Scientist: How does the starting design sit on its target? It is an antibody Fv against a putative Se/S carrier protein-like domain-containing protein from a Coriobacteriales bacterium.

The target sequence, possibly a single domain, is: MTNFYVLFESHTYGMALYRYCRDRNICVRISPTPRAASVCCGMSLLVSPEDIEAVRKCIEESGIAVLKVVELPQQINPKRDIYC

The starting design is: VH: EVQLQESGPSLVKPSQTLSLTCSVTGDSVTSALRSWIRKFPGNKLEYMGYIFYDGDTEYHPSLKSRISITRDTSKNQYYLQLNSVTTEDTATYYCARDGSDYWGQGTSVTVSS VL: DIVLTQSPATLSVTPGDSVSLSCRASQSVSAILHWYQQKSHESPRLLIKYASESISGIPSRFSGSGSGTDFTLSINSVETEDFGMYFCQQDLSSPWTFGGGTKLEIK

Modelled complex:
């Protein structure tokens, strides 16, 4: 079980992708960048496994600069991790 | 329904500080990115800056030395402060959500002696 | 800063004409470009988002096209309520910027 984190160099790129996905009814969460994936920006988008393909398509279509997408082990608390 | 409304003075003297309030109803001021936009005479629009959901701010580089955007979550408001104004700051000022998907009605501000 | 250059600055037309308004970006904004209408004494109204995506409640005579640096807003059969200012806007890269606007006016 894993979750995905989309990482950005700046808040504005992260907010641009967040808005792009929201406008397409794709569930993403604004999340602090996980410690294991820490880079330059403290903001990331948290994406579930069932939504990551749709989000990758959004990244491709929008052309928004993404630093990387990391896959990390999911915390076992499904009620806390459900967004949208 | 989400609504934004600007309030503040319509006349400010040069070298003074312009202070504006955006009152938000229909959602929480922290649920979205909030911005200030101004429209100059001659119809030029300029983003002045924005405050993110977590309270971080980013400002237009030309305004960085004299602008401040803040918010008060208990009043569901956010604020613009522009120091050391000149007549070139005469404009209609708007508050907006998520960059610009919802706009306030705008408030006209004249900077004049 | 990404500069958005709109042309023409003014477009004089008769109701019923079809028109195209141009917006050119100084560097690529991909599809992250939006179009607004502003009539006198009103706040801007979003017409088209992400270059070509329609907005609920906006007449179908408005359409958008383009990607990267060259964008077009098309109005098929202009109506009298369409006269006013039109702005393009990018919110991909900070600082977010507007074009200089095109005034659509009656001939």
């Amino acid at each position: 079980m894993t979750n995905f984190y989309v990482l950005f160099e700046s808040h504005t790129y992260g907010m641009a992708l967040y808005r792009y996905c929201r406008d397409r009814n794709i569930c993403v969460r604004i999340s602090p960048t996980p410690r294991a994936a820490s880079v330059c920006c403290g903001m990331s988008l948290l994406v579930s496994p069932e939504d990551i393909e749709a989000v990758r398509k959004c990244i491709e279509e929008s052309g928004i600069a993404v630093l990387k997408v990391v896959e990390l082990p999911q915390q076992i608390n499904p009620k806390r991790d459900i967004y949208c | 329904e989400v609504q934004l409304q600007e309030s503040g003075p319509s006349l400010v003297k040069p070298s003074q500080t312009l202070s504006l309030t955006c009152s938000v109803t229909g959602d929480s001021v922290t649920s979205a990115l909030r911005s200030w936009i101004r429209k100059f005479p001659g119809n030029k629009l300029e983003y002045m800056g924005y405050i993110f959901y977590d309270g971080d701010t980013e400002y237009h580089p030309s305004l960085k030395s004299r602008i401040s955007i803040t918010r008060d979550t208990s009043k569901n408001q956010y604020y613009l402060q522009l120091n050391s104004v000149t007549t070139e700051d005469t404009a209609t000022y708007y508050c907006a959500r998520d960059g610009s998907d919802y706009w306030g009605q705008g408030t006209s501000v004249t900077v004049s002696s | 800063d990404i500069v958005l250059t709109q042309s023409p600055a003014t477009l004089s037309v008769t109701p019923g004409d079809s028109v195209s308004l141009s917006c050119r970006a100084s560097q690529s904004v991909s599809a992250i470009l939006h179009w607004y209408q502003q009539k006198s004494h009103e706040s801007p109204r979003l017409l088209i988002k992400y270059a070509s995506e329609s907005i609920s409640g906006i007449p179908s005579r408005f359409s958008g096209s383009g990607s990267g640096t060259d964008f077009t807003l098309s109005i098929n059969s202009v109506e009298t309520e369409d006269f006013g200012m039109y702005f393009c806007q990018q919110d991909l890269s900070s600082p977010w910027t507007f074009g200089g606007g095109t005034k659509l006016e009656i001939k």

Colleague: It lies along the target helix that runs from T12 to R24 and reaches the neighbouring S62 and I64. Structures and binding effects here are all computed, so they may be mistaken. Numbering is sequential along each chain, with no antibody scheme. Binder residues carry VH or VL, and the rest are the target's.

VH L33, VH F52 and VH Y53 gather around M15, while VH D98 and VH D101 form salt bridges with R22. VL D91 and VL W96 meet R19, and VL I32 and VL Y50 pack against Y20. VL K49 pairs with D23, and VL E53 with R24.

Scientist: Take the first trial, VL W96F. Is it a better binder, a worse one, or equivalent?

Colleague: Better, by prediction. In CDR-L3, the tryptophan packs against T12 and R19, whereas phenylalanine keeps only T12. Elsewhere, VL S30 gains a hydrogen bond to the backbone of G63. The smaller ring may let the light chain settle more comfortably. This variant becomes the template, the best design so far, on which the next mutation is made.

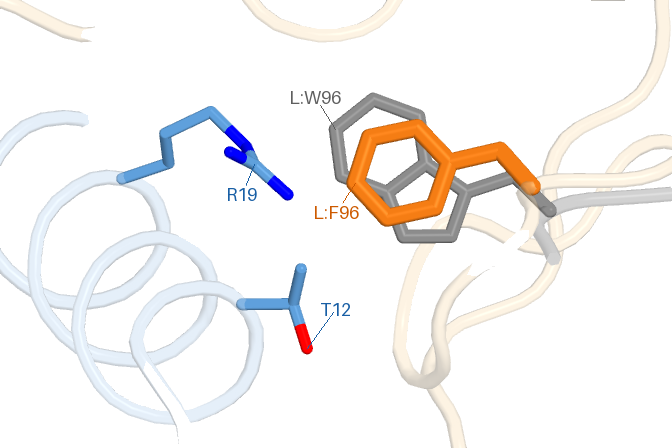
VL W96F beside target T12 and R19, with the old side chain gray, the new one orange and the target's residues blue. These views use one predicted model apiece and draw its polar contacts as dashes; the text counts only contacts that most of the models share.

Scientist: How's binding affected by VH D98I?

Colleague: It isn't, really, in the prediction. In the current template this CDR-H3 aspartate simply packs against R19, and isoleucine does likewise. That contact apparently has no need of a negative charge. The template keeps its aspartate.

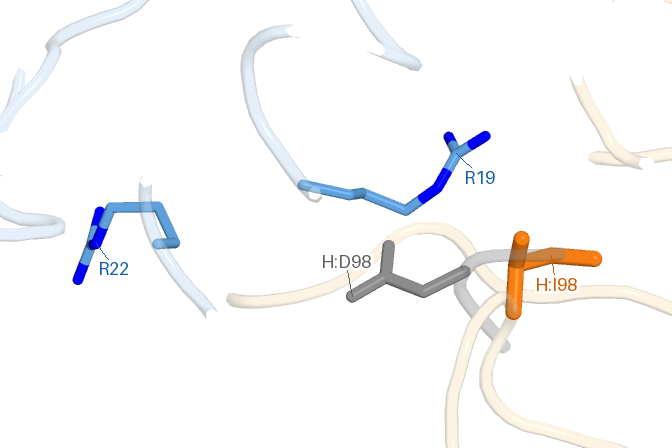
VH D98I with target R19 and R22.

Scientist: Does the VH Y53F variant show enhanced affinity over the template?

Colleague: No, its predicted affinity is comparable. The CDR-H2 tyrosine rests on M15 and I30. Phenylalanine keeps both and also reaches M43, so the hydroxyl seems dispensable on this hydrophobic patch. The added contact brings no clear gain, and the template stands.

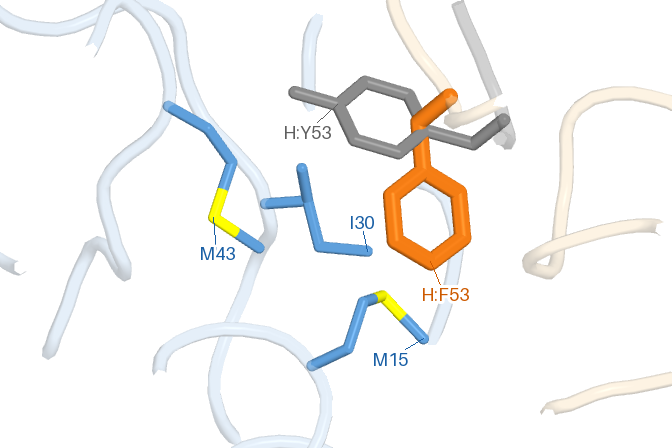
VH Y53F with target M15, I30 and M43.

Scientist: Does VL L92Q improve binding to the target?

Colleague: No, it is predicted to make binding far worse. The CDR-L3 leucine packs against Y13 and I64, and with glutamine there is no reliable model of the complex. A polar amide is probably a poor substitute between an aromatic ring and an aliphatic side chain, though without a dependable structure that is only inference. Leucine stays.

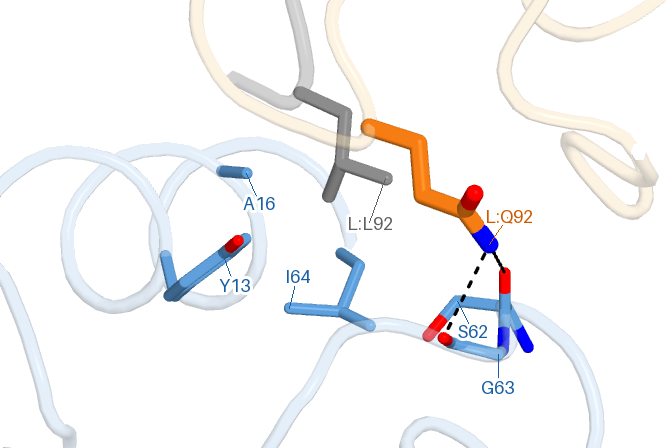
VL L92Q with target Y13, A16, S62, G63 and I64.

Scientist: How does VH Y53H alter the interaction between binder and target?

Colleague: It leaves the computed interaction essentially unaltered. Histidine still lies against I30 but lets go of M15. A smaller, more polar ring does about as well as tyrosine, which suggests that this position's contact with M15 contributes little. The template is unchanged.

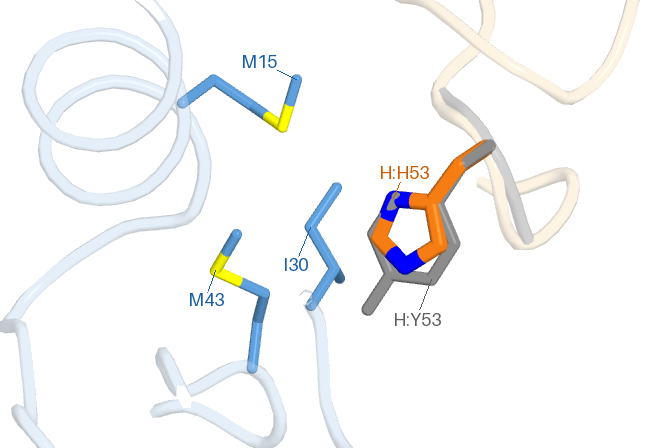
VH Y53H with target M15, I30 and M43.

Scientist: Does binding survive VL Y50L intact?

Colleague: No, predicted binding weakens drastically. This CDR-L2 tyrosine packs against Y20 and D23, and hydrogen bonds to both D23 and the backbone of Y20. Leucine offers neither a flat ring nor a hydroxyl, and the variant cannot be placed on the target with any confidence. Tyrosine likely anchors this end of the helix by combining packing with polar bonds, and it is retained.

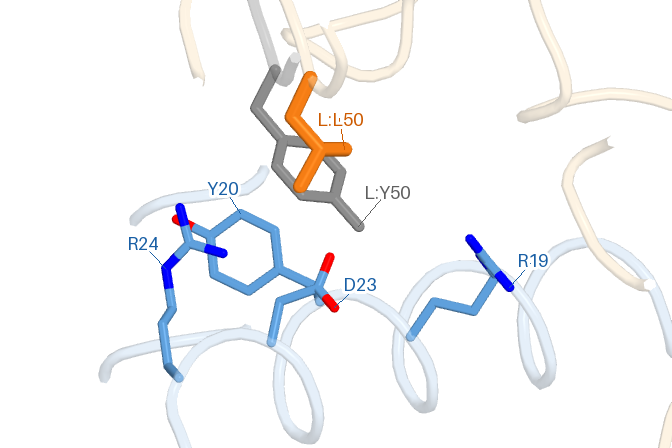
VL Y50L with target R19, Y20, D23 and R24.

Scientist: Consider VH D56Q, VL Y50H and VL L92I together. Better, worse, or equivalent?

Colleague: A worse binder, the prediction says. VH D56 in CDR-H2 only grazes H11, and glutamine there has no lasting contact. VL H50 still packs on Y20 but loses the tyrosine's hydrogen bonds and its packing on D23. VL I92 keeps Y13 and I64 and adds a backbone hydrogen bond to T12.

Around them, VH Y50 gains a hydrogen bond to H11, VL K49 packs on D23, and VL S94 leaves T12. Losing the VL tyrosine is a plausible cause, given the leucine result, but this trial cannot separate the mutations. None is carried forward.

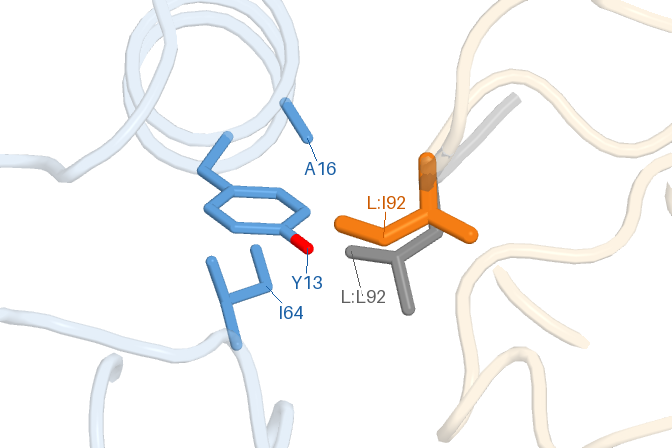
VL L92I with target Y13, A16 and I64.

Scientist: What does VL S30A do to binding?

Colleague: The predicted effect is positive. The CDR-L1 serine packs on G63 and hydrogen bonds to its backbone, while alanine keeps just the packing. Next door, VL A31 now rests on S62. Farther away, VH Y53 trades I30 for a hydrogen bond to R22, VH D98 stops packing on R19, and VL F96 leaves T12.

A small nonpolar side chain may let the loop nestle against S62 and G63, outweighing the lost bond. This is the new template.

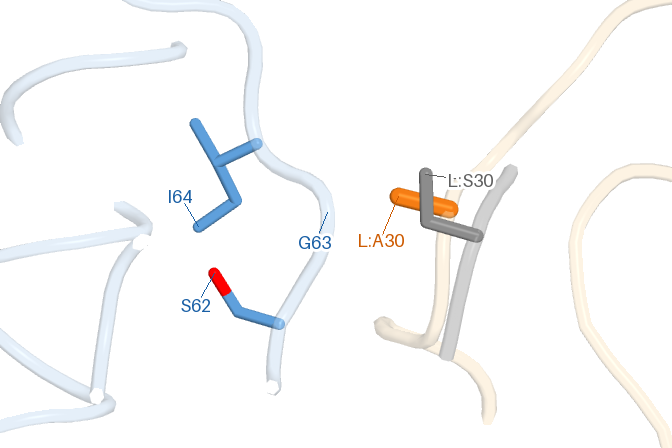
VL S30A with target S62, G63 and I64.

Scientist: On that template, does VH D98I enhance affinity?

Colleague: No, the modelled affinity is comparable. This time the aspartate has a salt bridge with R22 to lose, and isoleucine merely brushes R19. VH Y53 gives up its bond to R22 and its packing on Y83 and returns to I30, while VL F96 regains T12. Either the salt bridge is worth little or the recovered packing offsets it. The mutation is not kept.

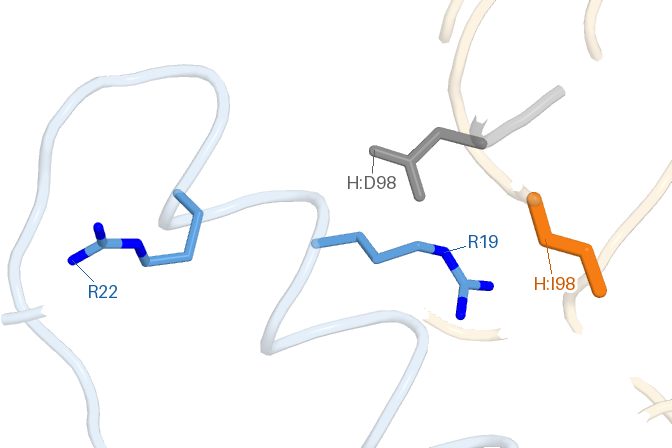
VH D98I with target R19 and R22.

Scientist: Does VH Y53F improve binding in this background?

Colleague: No, it's predicted to be roughly neutral. The tyrosine now packs on M15, Y18, R22 and Y83 and hydrogen bonds to R22. Phenylalanine sits on M15, I30 and Y83, and the salt bridge from VH D98 to R22 disappears too. Polar bonds to R22 again look expendable. The template stays as it is.

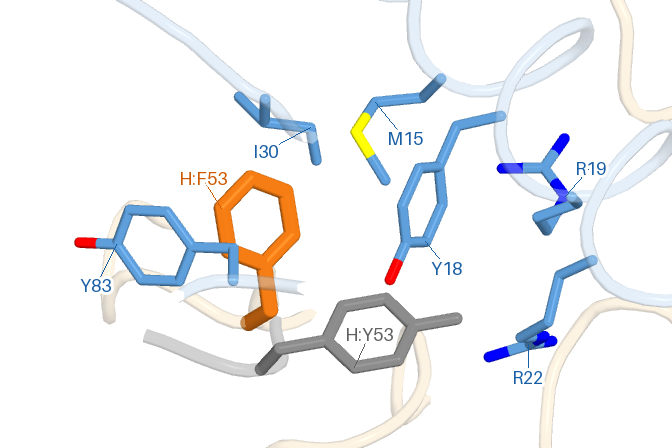
VH Y53F with target M15, Y18, R19, R22, I30 and Y83.

Scientist: How do VH F52D, VL S52T and VL D91T, made together, alter the interaction?

Colleague: The predicted interaction is enhanced. In CDR-H2, VH F52 packs on H11 and M15, and its replacement makes no consistent contact. VL position 52, in CDR-L2, stays clear of the target as either serine or threonine. In CDR-L3, VL T91 keeps the backbone hydrogen bond to R19 but gives up the aspartate's salt bridge.

R19 gains other partners, with VH L33 packing against it and VH Y50 hydrogen bonding to it. Meanwhile VH Y53 loses Y83 and its bond to R22, and VH D98 loses its R22 salt bridge and sits near the like-charged D23. The better enclosure of R19 may outweigh those costs, but no single mutation can take the credit. All three enter the template.

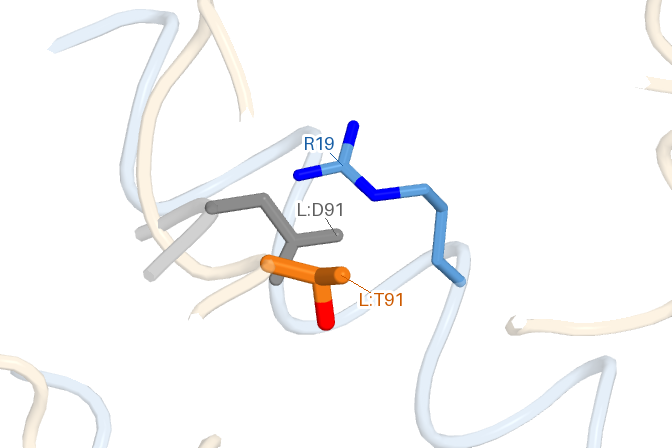
VL D91T with target R19.

Scientist: Does binding come through VL S93N intact?

Colleague: No, it weakens in the prediction. Serine and asparagine at this CDR-L3 position both make only glancing contact with T12, so the local contacts don't explain the drop. The hydrogen bond from VH Y50 to R19 is lost, which may reflect an indirect shift. Serine remains.

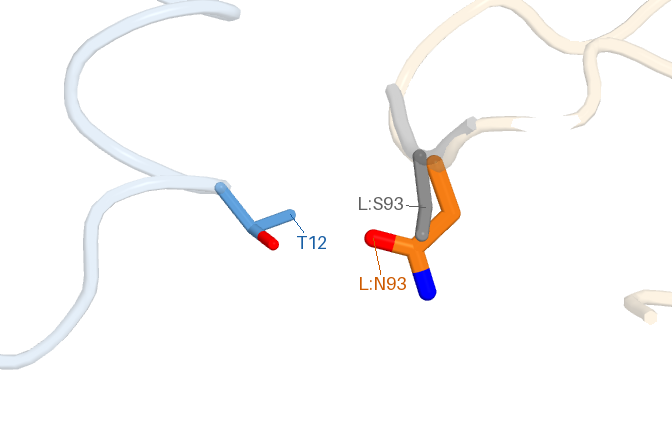
VL S93N with target T12.

Scientist: Is VL F96Y a better binder, a worse one, or equivalent?

Colleague: Worse, as modelled. Phenylalanine now packs on R19, and tyrosine keeps that packing and adds a hydrogen bond to it. VH D98 also gains a salt bridge with R19, and VL L92 picks up packing on Y13 and I64. However, VH L33 and VH Y50 lose their hold on R19, and VH Y53 comes off R22.

The hydroxyl may draw the arginine out of a more favorable arrangement. Together with the tryptophan result, this suggests that the site prefers a compact ring with no polar group. The template keeps phenylalanine.

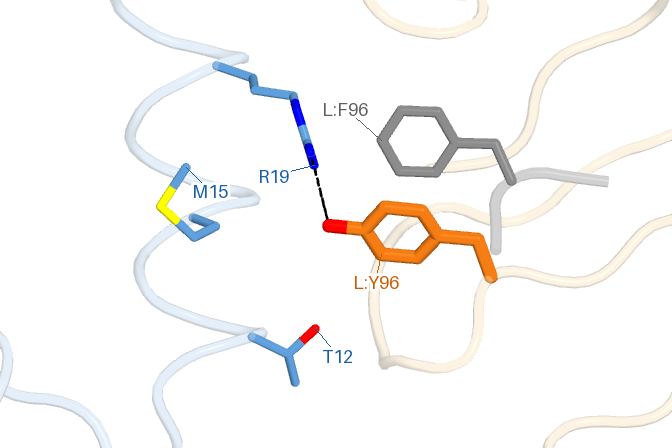
VL F96Y with target T12, M15 and R19.

Scientist: How does VL A31P affect binding?

Colleague: Very negatively, according to the prediction. The CDR-L1 alanine packs on S62, and their backbones share a hydrogen bond. Proline keeps the packing but loses the bond, as might be expected of a rigid residue with no backbone NH. VL A30 also leaves G63, VL I32 leaves S62, and VH Y50 loses its bond to R19. Proline probably disturbs the fit of the whole loop, and alanine stays.

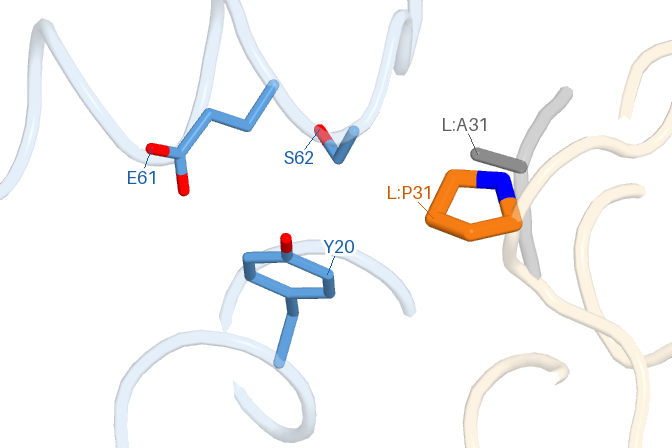
VL A31P with target Y20, E61 and S62.

Scientist: Does VH Y53W give enhanced affinity over the template?

Colleague: No, the computed affinity is comparable. Tyrosine packs on Y18 and R22, and tryptophan extends that to R19. VH D54 gains packing on Y83, while VL Y50 stops packing on D23. There seems to be room for a larger ring but no clear reward, so the template is unchanged.

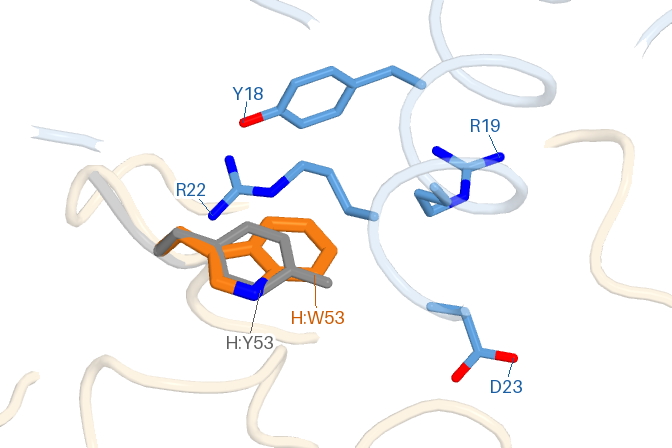
VH Y53W with target Y18, R19, R22 and D23.

Scientist: Which design is best overall?

Colleague: The one carrying VH F52D with VL S30A, VL S52T, VL D91T and VL W96F. It is predicted to bind far better than the start, and its modelled interface is confident.

Its sequence is: VH: EVQLQESGPSLVKPSQTLSLTCSVTGDSVTSALRSWIRKFPGNKLEYMGYIDYDGDTEYHPSLKSRISITRDTSKNQYYLQLNSVTTEDTATYYCARDGSDYWGQGTSVTVSS VL: DIVLTQSPATLSVTPGDSVSLSCRASQSVAAILHWYQQKSHESPRLLIKYATESISGIPSRFSGSGSGTDFTLSINSVETEDFGMYFCQQTLSSPFTFGGGTKLEIK

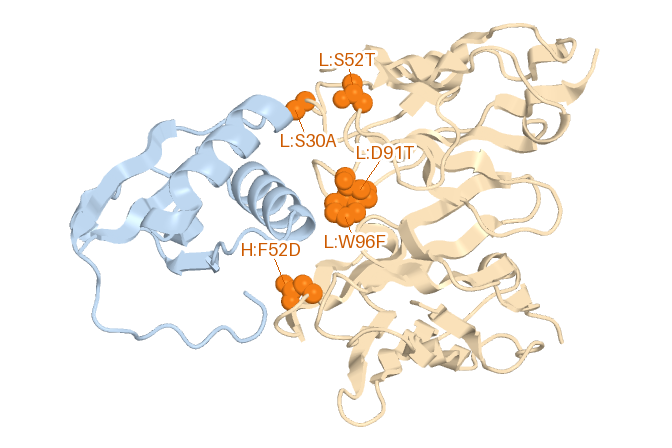
The whole final complex, with the target pale blue, the binder pale orange and the side chains that differ from the start as orange spheres.

Scientist: So what does this target want from a binder?

Colleague: The predictions favor enclosing R19, with VH L33 and VL F96 packing against it, and hydrogen bonds coming from VH Y50 and the backbones of VL T91 and VL L92. Farther along the helix they favor tyrosine at VL 50, against Y20, D23 and R24, flanked by the salt bridges from VL K49 to D23 and VL E53 to R24. Near S62 and G63 they favor alanines at VL 30 and VL 31, with VL I32 providing hydrophobic packing on Y20, S62 and I64.

VH 53 accepts each of the aromatic rings tried, and VH 98 does about equally well with aspartate or isoleucine. The predictions argue against replacing VL Y50, and against proline at VL 31, glutamine for the leucine at VL 92, asparagine at VL 93, and tryptophan or tyrosine at VL 96. They do not reliably reward an extra hydrogen bond or salt bridge, especially one that comes at the expense of the fit around R19.